# Shaping a minibinder for a Caldicellulosiruptor NUDIX hydrolase

This site on a NUDIX hydrolase from Caldicellulosiruptor mixes nonpolar side chains, exposed loop backbone and clustered carboxylates. A binder has to cover the greasy surface while compensating polar groups for the water they lose. Here the starting point is a 65-residue helical minibinder. All structures and outcomes are computed predictions, with no experimental measurement behind them.

Target sequence: MDLYEKTIESKLIYDGSFISLKVDKVLLPDGKTSQRAIVLHSGAAVIVPVDQENNVVLIKQFRKPIEKVIIELPAGKLDKNEDPLECAKRELEEETGLRAQEFIKLTEIYTTPGFSNEVIHVYLARGLSQGSSHTDSDEFVEVFKVSLDEAILMVKNGEVKDAKTIIGLLLAKMYLEEQGYKG

Starting binder: GSSSSSMTRRERRRLFQRELIQDLKGIIAALEEELAKEGENGPNAAQLKQMIAAFKAQLEQAQNS

The predicted pose of the binder on its target:
């Protein structure tokens, strides 16, 4: 069965800085037509910063909708037309003060593929060094490190509940283990 | 790269919040127009209502931060 829905007509109905909306008229596999309202996102980057001692850098941040301080990887939204790797470098330094010599693409995540094209680009960052030091009086985050193995235990224990953070940590652990098996 | 290095981190965050709020308002208005065209009982109405509710929640969060 061909599941593809061919676009017959596409109309951009809102063009925003980060979020746009289009409506597509599509041809269904049974020959009928339908409409799809599609949210267009610029996307985001998530960074798993792992130092030479295999400690991962994490942040704690209060998230109002769940009214809790939660543990997350450094992350941020792409500016319009920004390359995901450049976003990853920028967000790592802005949120943690760190730079990295190497960024390895681990995966891409679709967050809401039922109605949006949002993609989160997940990178492992190695060769960490101190970049710009900064403080911002209206930004209340805590940067901390734990071993990658301890971070995986925190995922298993339910202490980490943020989806992109869980995925990044697990894939970074898998990647680094595969490099050890090969080497 | 498209990023501007002349802005402080605080200025960049505030500009982001302003533009996000504007986008959320625009998306909600556009979705409400699509729902009106669809009709309350049309085949896409439930999804459009769900999208509107989700973006309204995001807008309220952005305005309170």
């Amino acid at each position: 069965m061909d599941l593809y829905e061919k676009t017959i007509e596409s109309k951009l109905i809102y063009d925003g800085s980060f979020i746009s909306l289009k409506v597509d008229k599509v041809l269904l596999p049974d020959g009928k037509t339908s409409q799809r309202a599609i949210v267009l996102h610029s996307g985001a980057a998530v960074i798993v910063p792992v130092d030479q001692e295999n400690n991962v850098v994490l942040i704690k941040q209060f998230r109002k909708p769940i009214e809790k301080v939660i543990i997350e990887l450094p992350a941020g939204k792409l500016d319009k037309n920004e390359d995901p790797l450049e976003c990853a470098k920028r967000e790592l330094e802005e949120e943690t003060g760190l730079r990295a010599q190497e960024f390895i693409k681990l995966t891409e995540i679709y967050t809401t593929p039922g109605f949006s094209n949002e993609v989160i680009h997940v990178y492992l960052a190695r060769g960490l060094s101190q970049g710009s030091s900064h403080t911002d009086s209206d930004e209340f985050v805590e940067v901390f490190k734990v071993s990658l193995d301890e971070a995986i235990l925190m995922v298993k224990n339910g202490e980490v509940k943020d989806a992109k953070t869980i995925i990044g940590l697990l894939l970074a652990k898998m990647y680094l283990e595969e490099q050890g098996y090969k080497g | 790269g498209s990023s501007s290095s002349s802005m402080t981190r605080r200025e960049r965050r505030r500009l982001f919040q302003r533009e996000l709020i504007q986008d959320l308002k625009g998306i909600i208005a556009a979705l409400e127009e699509e729902l009106a065209k669809e009709g309350e009982n049309g085949p896409n109405a439930a999804q459009l209502k769900q999208m509107i509710a989700a973006f309204k929640a995001q807008l309220e969060q952005a305005q309170n931060s």

Each step makes two mutations in the template, meaning the best binder so far.

## 1. Gln22Glu and Met51Leu

In binder helix 1, Gln22 hydrogen-bonds through its backbone to target Tyr14. In helix 2, Met51 rests against target Ala37 and Phe115. The variant scores below the template and is dropped. Glu22 keeps the backbone bond, but Leu51 reaches only Phe115, and binder Gln47 loses its bond to target Gly114. Shorter, branched leucine may fit less well, though the added charge could also matter.

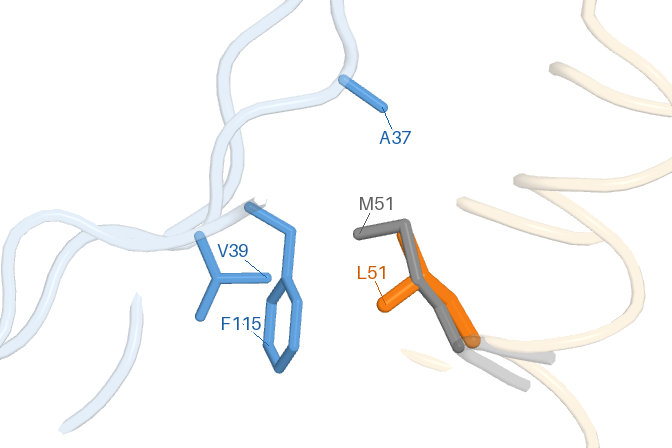
Met51Leu, with the old side chain gray, the new one orange, and target Ala37, Val39 and Phe115 blue. The close-ups each come from a single predicted structure, whose polar contacts are dashed; only those that persist from model to model count as bonds in the text.

## 2. Arg14Leu and Asp23Glu

On helix 1, Arg14 forms a salt bridge with target Asp138, while Asp23 hydrogen-bonds to target Tyr14 and the backbone of Ser17, Phe18 and Ile19. This pair scores below the template. Leu14 finds no lasting partner. Glu23 retains the backbone bonds but trades the Tyr14 bond for one to Ser17, and binder Phe16 and Glu19 lose packing. Either the missing bridge or the longer acid could be responsible.

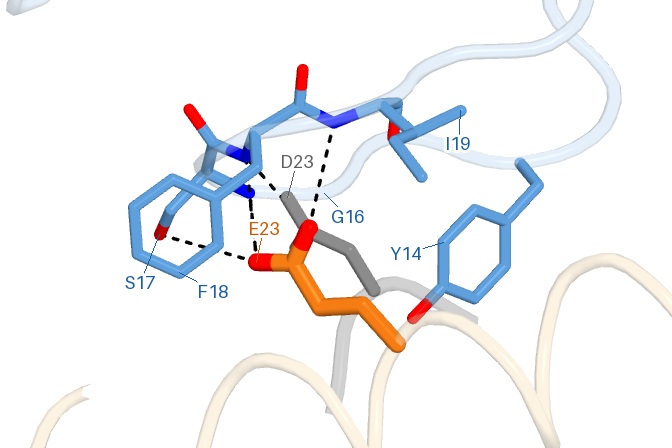
Asp23Glu beside target Tyr14 and Gly16 through Ile19.

## 3. Arg10Lys and Gln47Leu

Arg10, early in helix 1, pairs with target Asp136 and hydrogen-bonds to Ser137; Gln47 bonds to the backbone of target Gly114. The result scores about level with the template, which stays. Lys10 only grazes target Ser137 and Asp138, while Leu47 leans on Phe115. The lost polar bonds may be worth little, or the new packing may offset them.

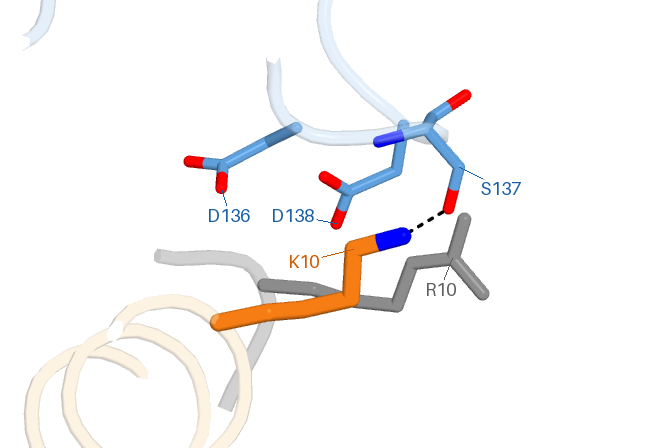
Arg10Lys near target Asp136, Ser137 and Asp138.

## 4. Arg10His and Ala30Leu

Arg10 engages the target's acidic loop at Asp136, and Ala30, further along helix 1, brushes target Ile13, Tyr14 and Leu21. The design scores far below the template. No reliable bound arrangement emerges, so contacts cannot explain the drop. Leucine may crowd the target's strands, but its effect is not isolated.

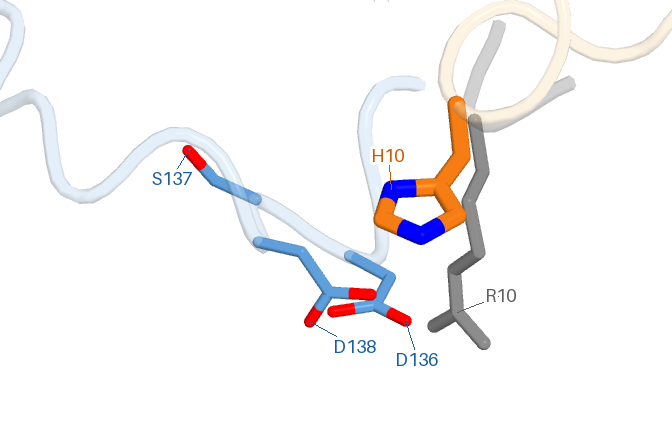
Arg10His with target Asp136, Ser137 and Asp138.

## 5. Leu20Gln and Asp23Gln

Binder Leu20 lightly touches target Phe18 and Ile19, one helical turn from Asp23 and its hydrogen bonds. With glutamine at both positions, the binder scores below the template. Gln20 just reaches target Lys77; Gln23 keeps the backbone bonds and adds one to Ser17, but loses Tyr14. A short carboxylate plausibly suits this loop better than a longer, neutral amide.

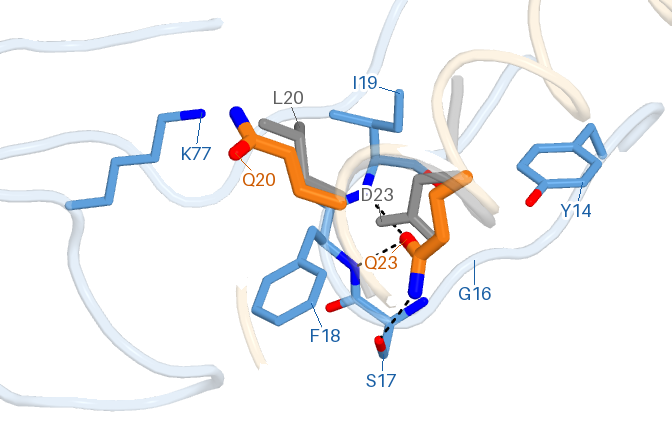
Asp23Gln and Leu20Gln among target Tyr14, Ser17, Phe18, Ile19 and Lys77.

## 6. Arg13Lys and Leu48Glu

Arg13 on helix 1 has no persistent target partner, and Leu48 on helix 2 skims target Ala37. The combination scores below the template. Lys13 gains a salt bridge to target Glu139 and binder Asn44 bonds to the target's Gln35 backbone, but binder Met51 loses Ala37. Glu48 still skims that alanine, and placing charge by a nonpolar surface may outweigh the new bonds.

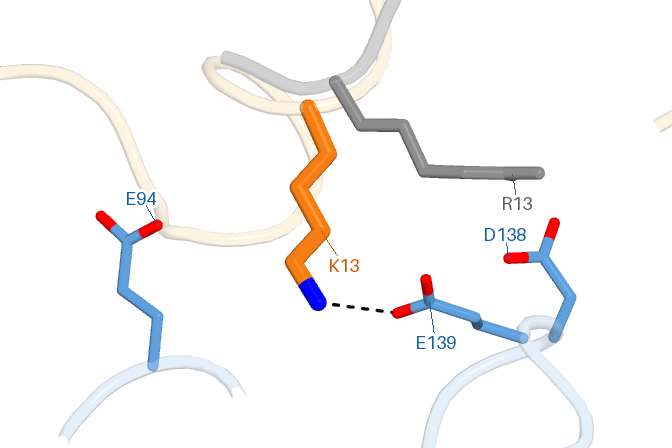
Arg13Lys near target Glu94, Asp138 and Glu139.

## 7. Arg9Tyr and Leu20Phe

Binder Arg9 lies against target Glu94 and bonds to its backbone; Leu20 sits at the edge of target Phe18 and Ile19. The variant roughly ties with the template and is not kept. Tyr9 stays on Glu94 and bonds through its backbone to target Asp136. Phe20 contacts target Phe18, Ile19 and Lys77, while binder Glu19 leaves Ser17. Both rings seem to fit, without net benefit.

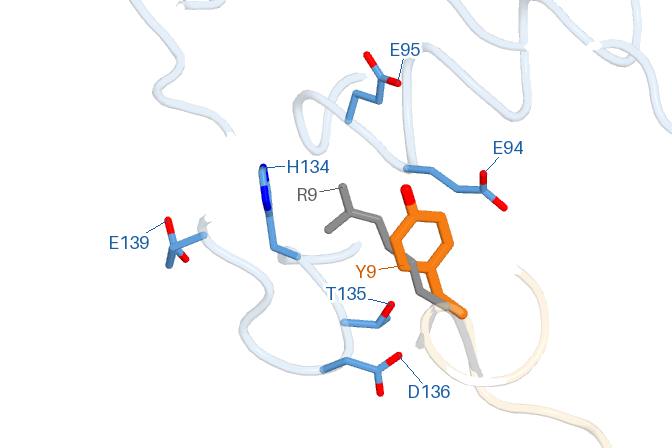
Arg9Tyr with target Glu94, Glu95, His134 and Asp136.

## 8. Phe16Gln and Asp23Ile

Phe16 on helix 1 covers target Phe18 and Lys77, and Asp23 holds the neighboring loop backbone. Replacing both gives a design that scores far below the template. It cannot be placed on the target with confidence. Isoleucine's side chain accepts no hydrogen bonds and glutamine lacks an aromatic face, so two anchors probably disappear together.

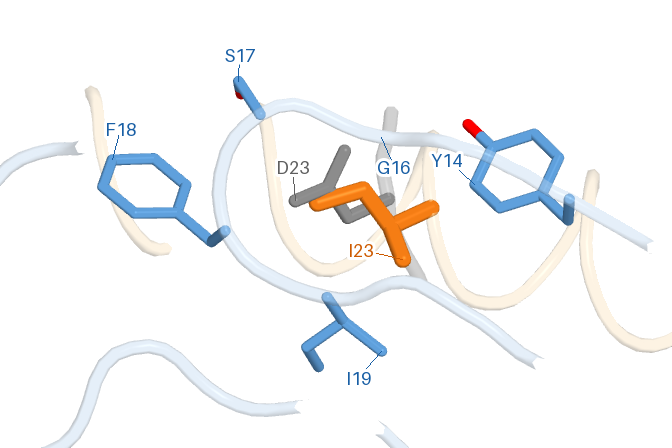
Asp23Ile with target Tyr14 and Gly16 through Ile19.

## 9. Asn44Tyr and Phe55Tyr

On helix 2, Asn44 loosely borders target Ser34, Gln35 and Arg36, while Phe55 sits on target Val39 and Phe115. The pair scores above the template, and both mutations carry forward. Tyr44 lies along target Gln35, Arg36 and Ala37, and Tyr55 preserves the old ring's contacts. Binder Gln47 switches its bond from the backbone of target Gly114 to that of Ala37. Broader strand coverage may explain the gain, though neither tyrosine is tested alone.

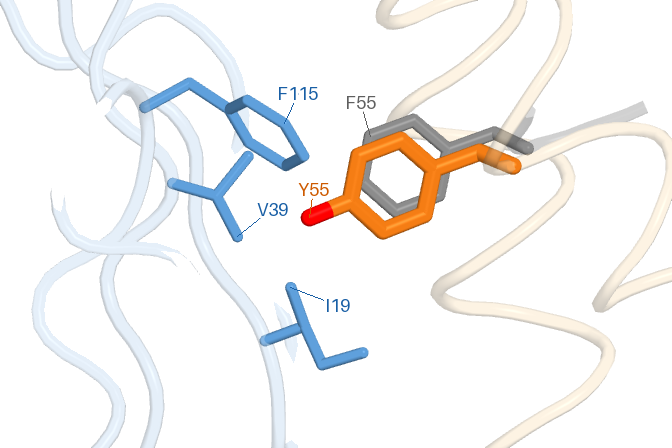
Phe55Tyr beside target Ile19, Val39 and Phe115.

## 10. Ile27Val and Glu34Leu

In helix 1, Ile27 contacts target Tyr14, Ile19, Ser20 and Leu21, and Glu34 rests on target Ile13 and Val23. This design scores above the template and replaces it. Val27 keeps all but Leu21, and Leu34 touches Val23. Elsewhere, binder Arg13 and Arg14 pick up salt bridges to target Glu94 and Asp138, although binder Tyr44 loses Ala37. Removing a charge from a nonpolar patch while trimming position 27 may let the helix settle better.

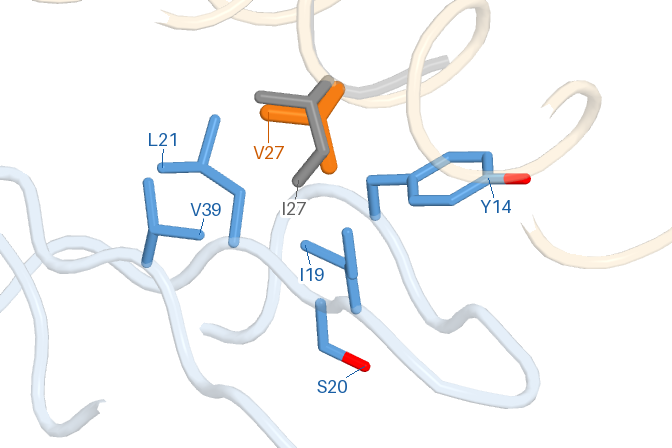
Ile27Val among target Tyr14, Ile19, Ser20, Leu21 and Val39.

## 11. Ala30Gly and Ala54Ile

Both binder alanines make marginal contact, Ala30 with target Ile13, Tyr14 and Leu21, and Ala54 with Phe115. The variant scores about even with the template, which is retained. Ile54 packs against Phe115, Gly30 remains peripheral, and binder Val27 loses target Tyr14. A gain on one helix may cancel a loss on the other.

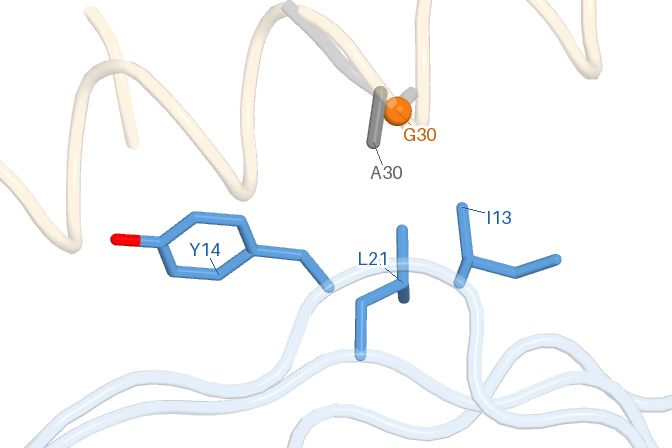
Ala30Gly near target Ile13, Tyr14 and Leu21.

## 12. Gln22Arg and Leu24Phe

Gln22 makes its backbone bond to target Tyr14, and nearby Leu24 contacts target Ile19. The outcome is essentially a tie, so the template stands. Arg22 merely brushes target Tyr14 and Ser17. Phe24 keeps Ile19, which binder Asp23 no longer packs against, and binder Asn64 meets target Lys64. The ring apparently does much the same job as leucine.

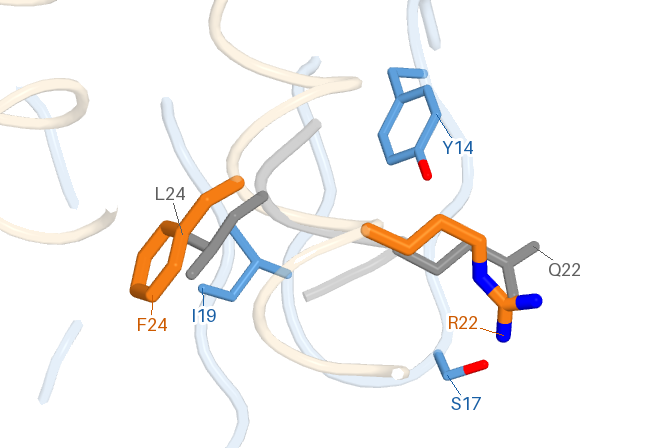
Gln22Arg and Leu24Phe beside target Tyr14, Ser17 and Ile19.

## 13. Arg10Leu and Gln22Asp

In this template Arg10 pairs with target Asp138, while Gln22 still bonds to target Tyr14. The mutant scores on a par with the template and is set aside. Leu10 has no stable contact, Asp22 preserves the backbone bond, and binder Arg9 reaches target His134. As in step 3, the Arg10 salt bridge looks dispensable.

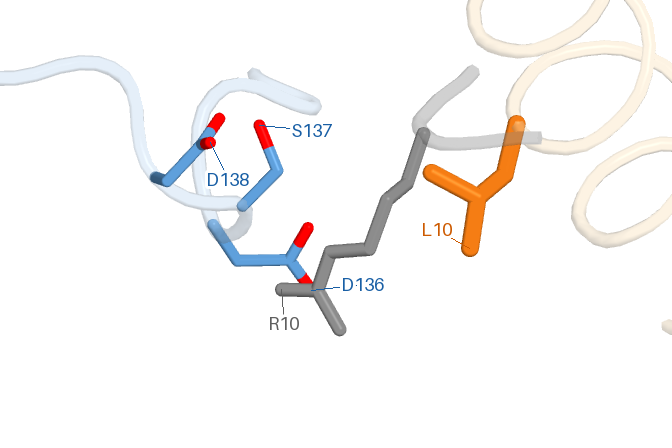
Arg10Leu near target Asp136, Ser137 and Asp138.

## 14. Arg12Leu and Leu34Val

Binder Arg12 bridges target Asp79 and Glu94, close to the like-charged Arg90; Leu34 covers target Val23. Together the mutations score below the template. Leu12 disengages and Val34 only grazes target Val23 and Gln35. Binder Arg14, Gln22 and Tyr44 also lose polar contacts. Lost charge pairing and shorter reach probably loosen both ends of helix 1.

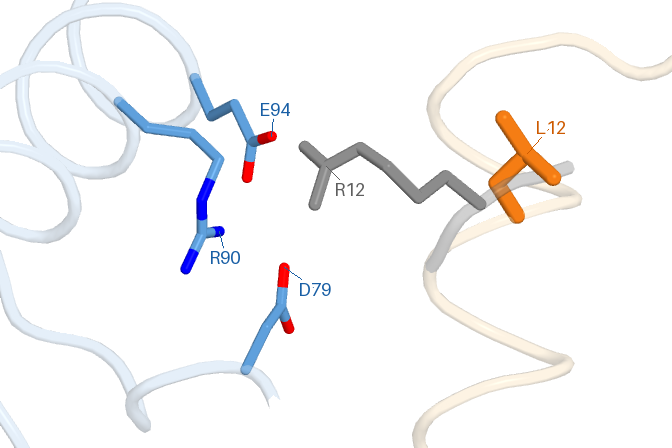
Arg12Leu with target Asp79, Arg90 and Glu94.

## 15. Leu34Ala and Met51Tyr

Leu34 sits on target Val23, and Met51 spans target Ala37 and Phe115. This variant scores far below the template. Ala34 loses contact, and binder Arg13 and Arg14 give up bridges to target Glu94 and Asp138. Tyr51 keeps methionine's partners and adds a bond to the target's Gly114 backbone. Uncovering Val23 may be costly, or the rigid ring may shift the binder.

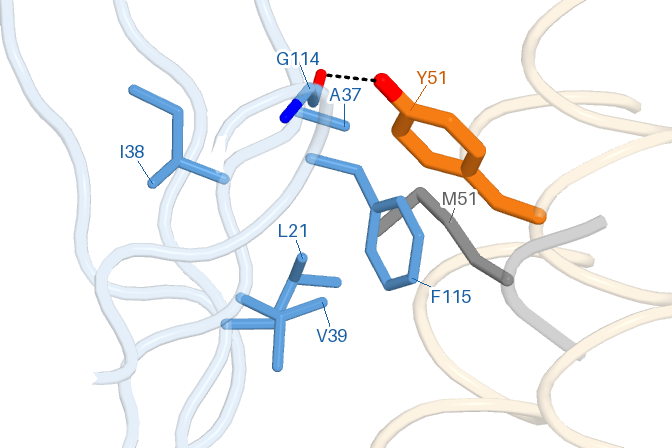
Met51Tyr among target Ala37, Val39, Gly114 and Phe115.

## What this target wants

The best design comes from step 10 and carries Ile27Val, Glu34Leu, Asn44Tyr and Phe55Tyr. It scores far above the starting binder, with a confidently predicted interface.

Final binder: GSSSSSMTRRERRRLFQRELIQDLKGVIAALEELLAKEGENGPYAAQLKQMIAAYKAQLEQAQNS

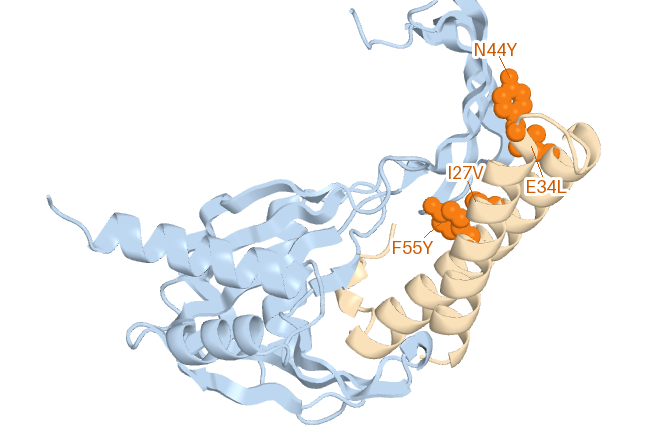
The final complex, with the target pale blue, the binder pale orange and the mutated side chains as orange spheres.

Because mutations come in pairs, preferences at single positions are inferences. On helix 1, the predictions favor aspartate at 23 for the target backbone from Ser17 to Ile19, an aromatic at 16 for Phe18, valine at 27 for Tyr14 and Ile19, and leucine at 34 for Val23. Arginines at 12, 13 and 14 complement the target's carboxylates, whereas binder positions 10 and 22 tolerate several side chains.

On helix 2, they favor tyrosine at 44 against target Gln35, flexible methionine at 51 over Ala37 and Phe115, and tyrosine at 55, which covers Val39 and Phe115 and hydrogen-bonds to His41 in the final model. They argue against lengthening or neutralizing binder Asp23, shrinking Leu34, placing an acid at 48 or adding bulk at 30.